Target, an SRPBCC family protein from Roseobacteraceae: MELIAREDVEAPIERVFADMSNFDAIQRRALRRGALVERKDSLTEPGKGMTWEATVTFRGKERGLTIAMTEYAPPERMSFHSISGGLEADTTFELVALSKTSTRITMTTVLVPKTLSARLLVQSLKLGKTQLDKKFRKRMAGLATELENRLKNTA

Starting design, a helical minibinder of 88 residues: MTYEELAELLSKALRKFEKSVEKKGEGSPEVVQNLIEDLEKIKDKVKDEKEKAEVVEAVLDGLEFLPNAKLIIKYLEYVEKELRKENN

Backbone model:
């Protein structure tokens, strides 16, 4: 099962990628919003093997989430593998320079169930795929707006 | 009833519900009622097991994004609760 969102932002690709890969700032913002997230690797530079553990609340229950970077190719690409129970997900961010001052961000998430219960989860998600796609795109649009606002303030 | 048999029952019910949504754009009350009746016939055979409750929970997690599923969600929440409770 695949989810795709695409947003165009008015900023150079190097600035967009740098903002999206500023993981310390991303973690600080998440903590301010009440998320529980902890970095688990000891790497001193971004790259494959960066790992986080997060706790999300879903349907009134706290769920553990492990996230690991699987690809880091600035300024065009970064990928992550996520695990929550029997459900795994592969997420890729692809950036394309549309001009010197404009960038297209494509976010793709592929859900990979590994257990019988996770297969039922994905089967259930497919029933509401239209609503799920809409929320996925709306979240990406919000993140793109926040990114543009941050880059305006630092130009 | 085994955990695999419960999963198959739920999968079949989800497929029936999916067909109802595709036809009408919303869930059929009749499909929900039929699922409830099927689960009532087997509730004495569904033992108090963590794995079976996790199967029901997985279906409920996926239904979070489904419009017009309120009745089936409410019933499945009851079933999950009973499965977890009997392990006390």
């Amino acid at each position: 099962m695949e989810l795709i969102a695409r947003e165009d932002v008015e900023a150079p690709i190097e600035r967009v990628f740098a903002d999206m890969s500023n993981f310390d700032a991303i973690q600080r913002r998440a903590l301010r919003r009440g998320a529980l997230v902890e970095r688990k690797d000891s790497l001193t530079e971004p790259g494959k093997g960066m790992t986080w553990e997060a706790t999300v609340t879903f349907r009134g229950k706290e769920r553990g989430l492990t996230i690991a970077m699987t690809e880091y190719a600035p300024p065009e690409r970064m990928s992550f593998h996520s695990i929550s129970g029997g459900l795994e997900a592969d997420t890729t961010f692809e950036l394309v320079a549309l001009s010197k001052t404009s960038t297209r961000i494509t976010m793709t998430t592929v859900l990979v169930p590994k257990t019988l219960s996770a297969r039922l989860l994905v089967q259930s998600l497919k029933l509401g795929k239209t609503q799920l796609d809409k929320k996925f795109r709306k979240r990406m649009a919000g993140l793109a707006t926040e990114l543009e606002n941050r880059l305006k303030n630092t130009a | 009833m085994t955990y695999e048999e419960l999963a198959e029952l739920l999968s079949k019910a989800l497929r029936k519900f999916e067909k109802s949504v595709e036809k009408k754009g919303e869930g059929s009350p009749e499909v929900v009622q039929n699922l409830i009746e099927d689960l009532e016939k087997i509730k004495d055979k569904v033992k108090d097991e963590k794995e079976k409750a996790e199967v029901v929970e997985a279906v409920l997690d996926g239904l979070e994004f489904l419009p017009n599923a309120k009745l089936i969600i409410k019933y499945l929440e009851y079933v999950e609760k009973e499965l977890r409770k009997e392990n006390n």

The site on the target has two parts. A helical face exposes Leu116, Leu120, Leu121, Leu125 and Leu127 around the polar Gln123 and Ser124. Beside it, strands and a loop present Phe58 and the basic Arg59, Lys61 and Arg63. The starting design, which begins as the current lead, meets them mainly with helices 1 and 3. All structures and binding outcomes here are computed, not measured.

Leu63Gln with Glu77Asn is worth a look, because the pair is predicted to impair binding. In the current lead, Leu63 on helix 3 rests against target Ser124, and Glu77 on helix 4 grazes target Arg59. The candidate has no reliable pose. A polar amide may be a poor substitute for leucine packing, but the two effects cannot be separated.

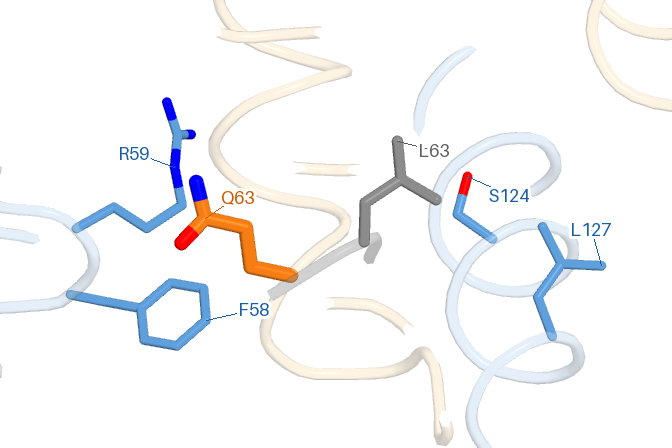
Leu63Gln laid onto the earlier design's pose, with the old side chain gray, the new one orange, and target Phe58, Arg59, Ser124 and Leu127 blue. Throughout, dashed lines are the polar contacts of just the one model drawn; the text counts only contacts that most of the models share.

Glu18Tyr with Glu57Leu, logged against the current lead, is predicted to be worse. Binder Glu18 on helix 1 lies against target Leu127, while Glu57 on helix 3 forms a salt bridge with target Lys61. Leucine cannot keep that charge pairing, a possible cause, though the candidate's placement is too uncertain to show new contacts.

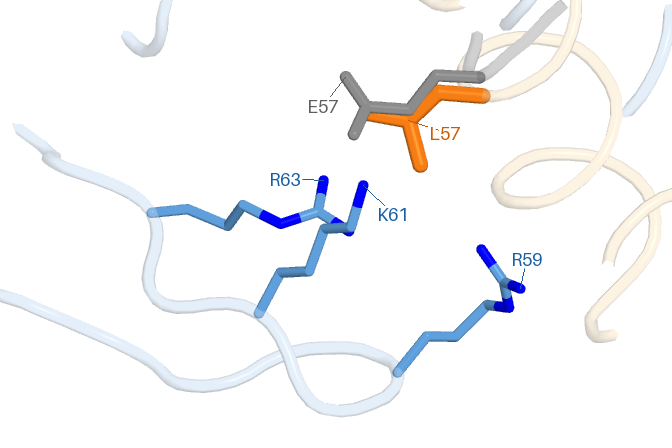
Glu57Leu with target Arg59, Lys61 and Arg63.

For the mutant with Leu14Met and Glu64Arg, predicted binding is greatly enhanced. On helix 1, Leu14 touches target Gln123 and Leu127, whereas Met14 has no lasting contact. On helix 3, Glu64 meets target Phe58 and Arg59, and Arg64 keeps the Arg59 contact. The pose shifts: binder Glu57 gains a salt bridge to target Arg63, Val55 moves from target Leu120 to Leu116, and Leu66 reaches target Ser124. Placing arginine beside arginine offers no obvious charge benefit, so the gain may come from this repositioning. Both mutations enter the current lead.

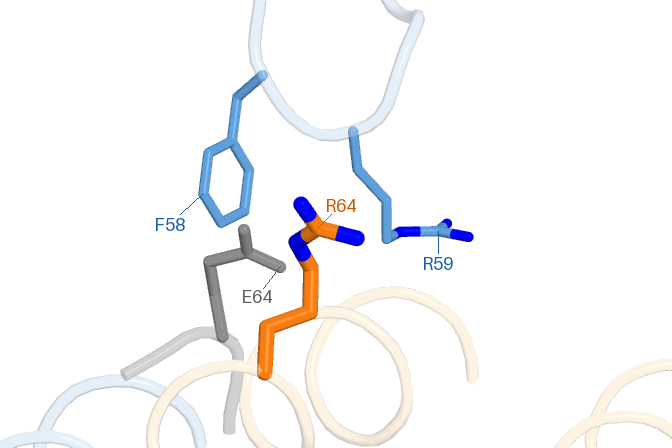
Glu64Arg with target Phe58 and Arg59.

Should the binder carry Glu54Asp and Arg64Glu, its affinity is expected to fall sharply. Position 54 on helix 3 only brushes target Ser117 with either acid. The restored Glu64 leans on target Phe58 instead of Arg59, and the pose shifts, undoing the recently gained contacts of binder Val55, Glu57 and Leu66.

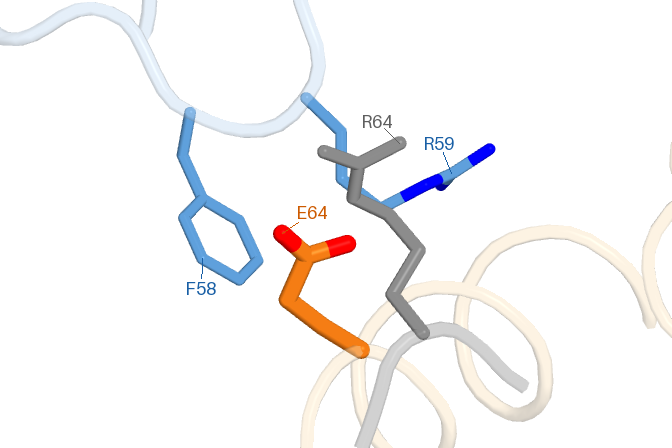
Arg64Glu with target Phe58 and Arg59.

The variant with Asp61Phe and Phe65Tyr has far lower predicted affinity than the current lead. On helix 3, Asp61 pairs with target Arg59 and Arg63, and Phe65 nestles against target Phe58 and Leu125. The candidate cannot be placed with confidence. Removing the acid or pushing a hydroxyl into a nonpolar patch could each be responsible.

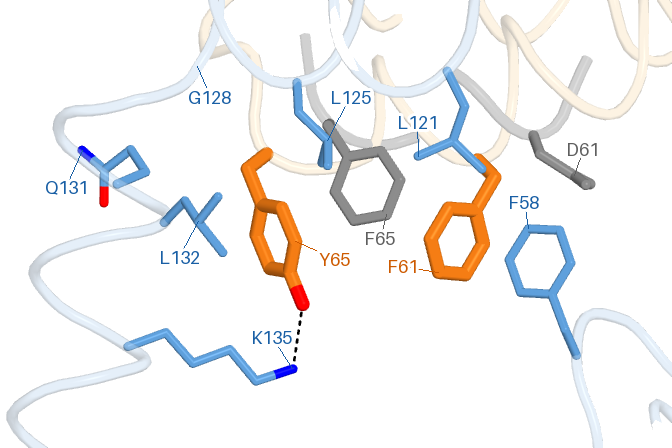
Phe65Tyr and Asp61Phe with target residues including Phe58, Leu121, Leu125 and Leu132.

The computed binding call for Glu40Asp with Arg64Glu is a large loss. Binder Glu40 on helix 2 makes a salt bridge to target Arg59, which the shorter aspartate lacks. Binder Glu64 again settles on target Phe58, and the pose moves at the expense of the same binder Val55, Glu57 and Leu66 contacts.

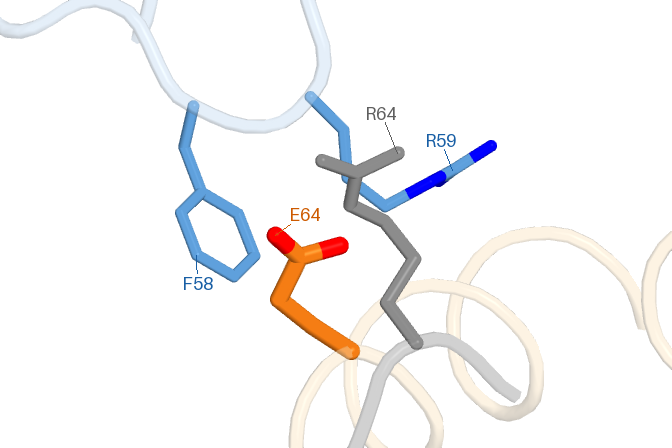
Arg64Glu beside target Phe58 and Arg59.

Glu26Pro with Arg64Glu merits a look, because it severely impairs modelled binding. Binder loop position 26 has no stable contact before or after. Glu64 touches target Phe58 and Arg59, but the pose shifts and the binder's Val55 and Leu66 leave target Leu116 and Ser124. With a large loss beside three different partner mutations, Arg64Glu is the likely cause, suggesting that arginine here supports the favored pose.

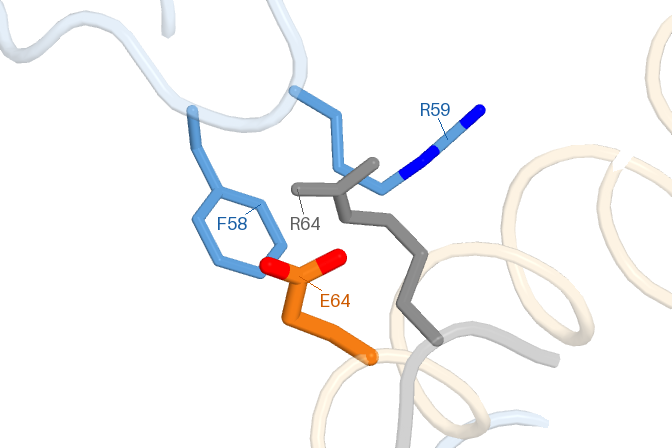
Close-up of Arg64Glu and target Phe58 and Arg59.

Glu49Asp with Tyr75Phe, logged against the current lead, is predicted to be better. Binder loop position 49 makes no steady contact either way. Tyr75 on helix 4 lies across target Leu120, Gln123, Ser124 and Leu127 and hydrogen-bonds to the Leu120 backbone. Phe75 gives up that bond and the Gln123 contact, while binder Leu60 and Leu71 pick up target Arg59 and Leu127, respectively. A fully nonpolar ring may suit this leucine-rich face better. Both mutations join the current lead.

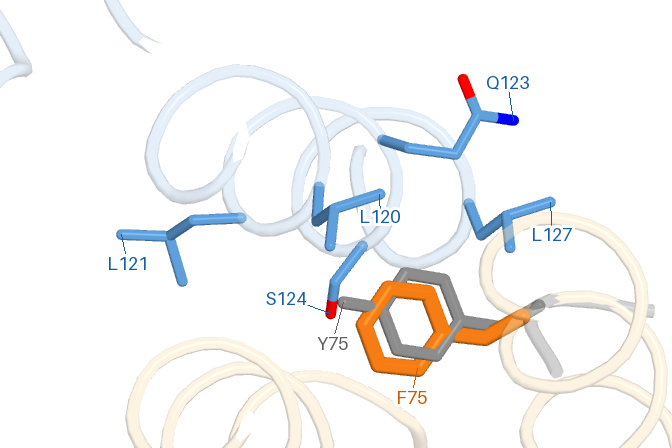
Tyr75Phe with target Leu120, Leu121, Gln123, Ser124 and Leu127.

For the mutant with Lys43Asp and Phe75Leu, predicted binding is diminished. Lys43 on helix 2 sits near the like charges of target Arg59 and Lys61; Asp43 removes that repulsion but finds no partner. Leu75 trades target Leu120 for Gln123, and binder Glu40 and Glu57 lose their bridges to target Arg59 and Arg63, respectively. Leucine may cover the helical face less well than a ring.

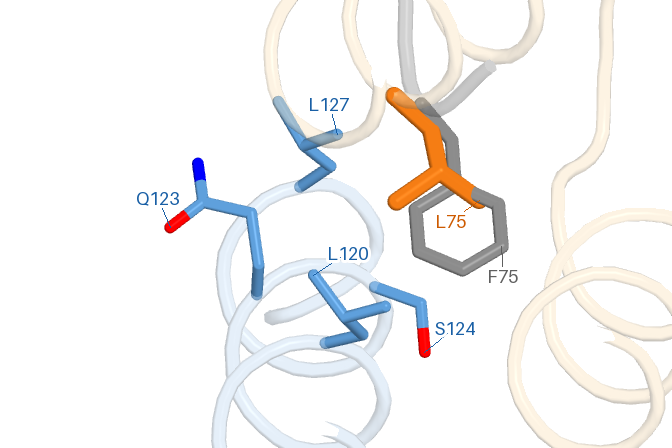
Phe75Leu with target Leu120, Gln123, Ser124 and Leu127.

Should the binder carry Glu57Phe and Lys74Met, its affinity is predicted to drop steeply. Binder Glu57 pairs with target Arg59 and Arg63, whereas Phe57 only skims target Phe58 and Arg63. Met74 on helix 4 sits more firmly on target Leu127 than lysine does, apparently too little to offset the lost salt bridges, which include that of binder Glu40.

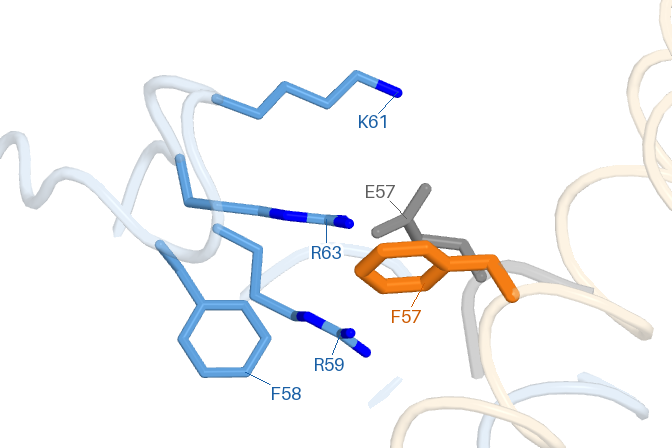
Glu57Phe with target Phe58, Arg59, Lys61 and Arg63.

The variant with Tyr3Ile and Phe65Leu has much lower computed affinity than the current lead. Tyr3 on helix 1 rests on target Leu116, a contact Ile3 does not hold. Binder Phe65 spans target Phe58, Leu121 and Leu125, while Leu65 retains only Leu125. Both smaller side chains shed packing, and salt bridges from binder Glu40 and Glu57 also lapse, so neither mutation can be singled out.

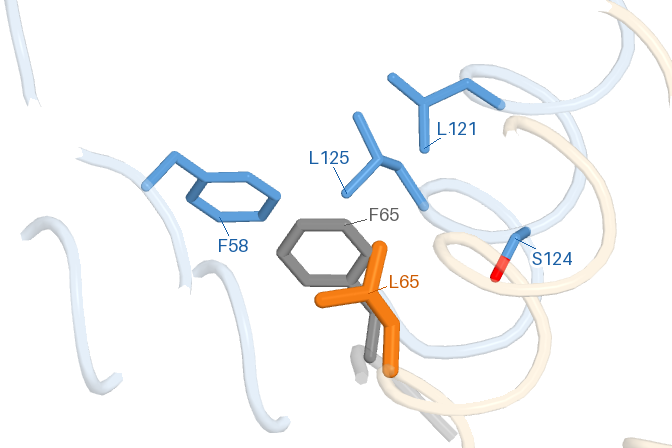
Phe65Leu with target Phe58, Leu121, Ser124 and Leu125.

The modelled binding call for Glu57Met with Phe75Met is a loss. Uncharged Met57 forfeits the salt bridges and merely grazes target Lys61 and Arg63. Met75 keeps the ring's partners and adds target Gln123, but binder Gly62 loses its backbone hydrogen bond to target Ser124, and Phe65 leaves target Phe58. The missing charge and a more flexible side chain at 75 may both contribute.

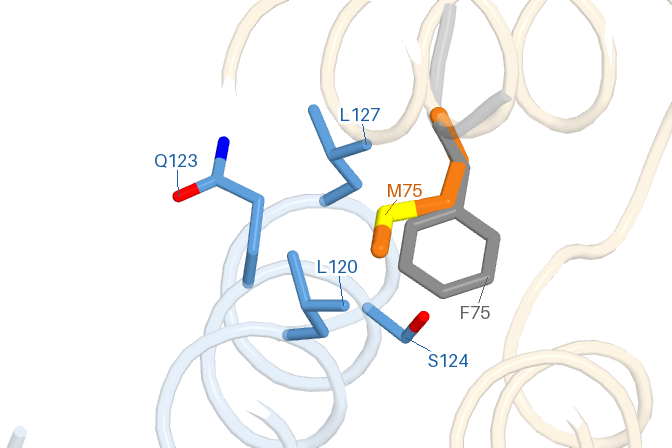
Phe75Met with target Leu120, Gln123, Ser124 and Leu127.

Lys43Leu with Arg64Gly deserves a look, because it is predicted to impair binding badly. Binder Leu43 removes a positive charge near the target's basic patch, while Gly64 removes the side chain lying on target Phe58 and Arg59. No dependable pose emerges. Lost packing and glycine's tendency to loosen helices are plausible reasons.

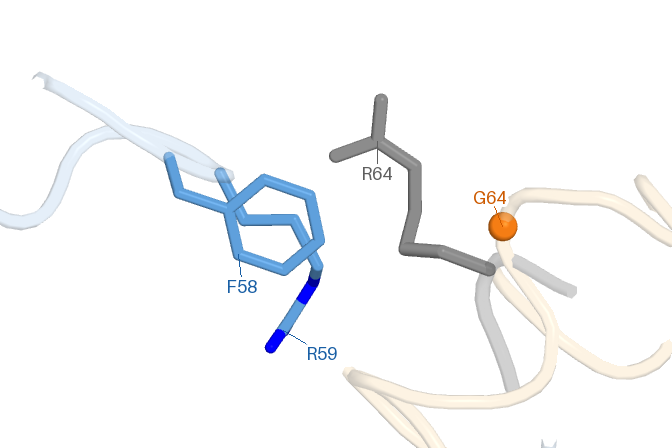
Arg64Gly with target Phe58 and Arg59.

Glu57Met with Leu71Tyr, logged against the current lead, is predicted to be worse. Position 71 on helix 4 contacts target Leu127 as either residue. Met57 only brushes target Lys61, and the salt bridges of binder positions 57 and 40 disappear. This again points toward a need for the acid at 57.

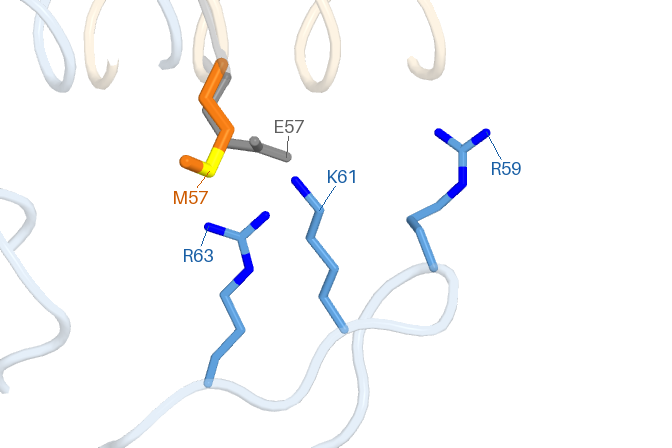
Glu57Met with target Arg59, Lys61 and Arg63.

For the mutant with Val55Ala and Glu86Gln, computed binding is diminished. Both binder positions, on helix 3 and in the terminal loop, touch target Leu116 before and after. Binder Phe75 gains target Gln123, while Leu60 loses target Arg59. These small differences do not clearly explain the result.

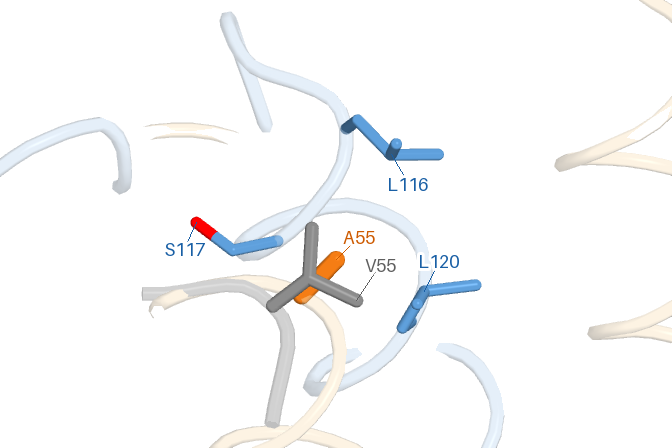
Val55Ala with target Leu116, Ser117 and Leu120.

Should the binder carry Arg64Tyr and Glu82Trp, its affinity is expected to fall. Tyr64 keeps target Phe58 but not Arg59. Glu82 on helix 4 forms a salt bridge with target Arg119 and touches Leu120. Trp82 instead lies on target Leu116, which binder Tyr3 and Glu86 no longer reach, so the bulky ring may crowd its neighbors as well as remove a charge pair.

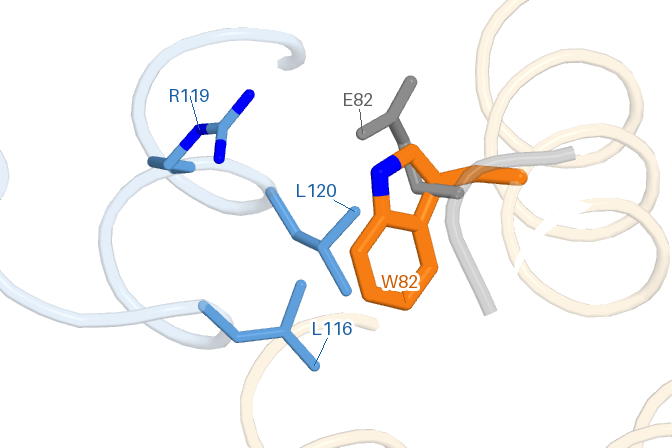
Glu82Trp with target Leu116, Arg119 and Leu120.

The best design overall carries Leu14Met, Glu49Asp, Glu64Arg and Tyr75Phe. It has a confidently modelled interface and is predicted to bind far better than the start.

Final sequence: MTYEELAELLSKAMRKFEKSVEKKGEGSPEVVQNLIEDLEKIKDKVKDDKEKAEVVEAVLDGLRFLPNAKLIIKFLEYVEKELRKENN

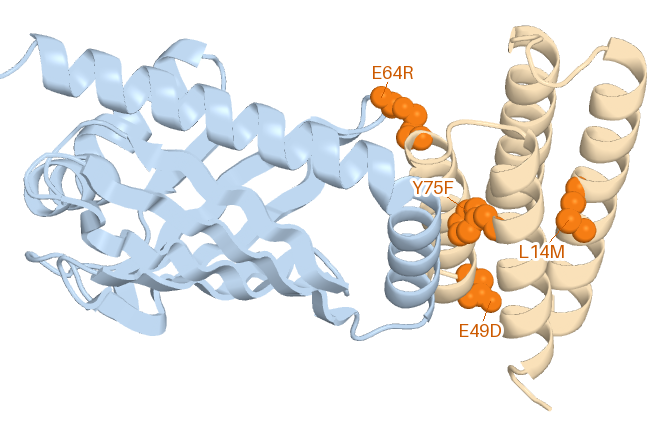
The whole final complex, with the target pale blue, the binder pale orange and the side chains that differ from the start as orange spheres.

The predictions favor a binder that offers acids to the target's arginines and nonpolar rings to its leucines. Binder Glu57 and Asp61 pair with target Arg59 and Arg63, supported by Glu40 at target Arg59 and Glu82 at target Arg119. Binder Phe65 covers target Phe58, Leu121 and Leu125, and Phe75 covers target Leu120, Ser124 and Leu127. At the edges, binder Tyr3 and Val55 meet target Leu116, while Leu66 and Leu71 meet target Leu127. Binder position 64 is the exception to charge matching: designs with arginine fare better than those with glutamate, glycine or tyrosine.

The predictions argue against replacing the interface acids with hydrophobic residues, exchanging either interface phenylalanine for an aliphatic or hydroxyl-bearing side chain, and assuming that every position near a basic patch needs an acid. Because all mutations come in pairs, each single-position preference remains an inference.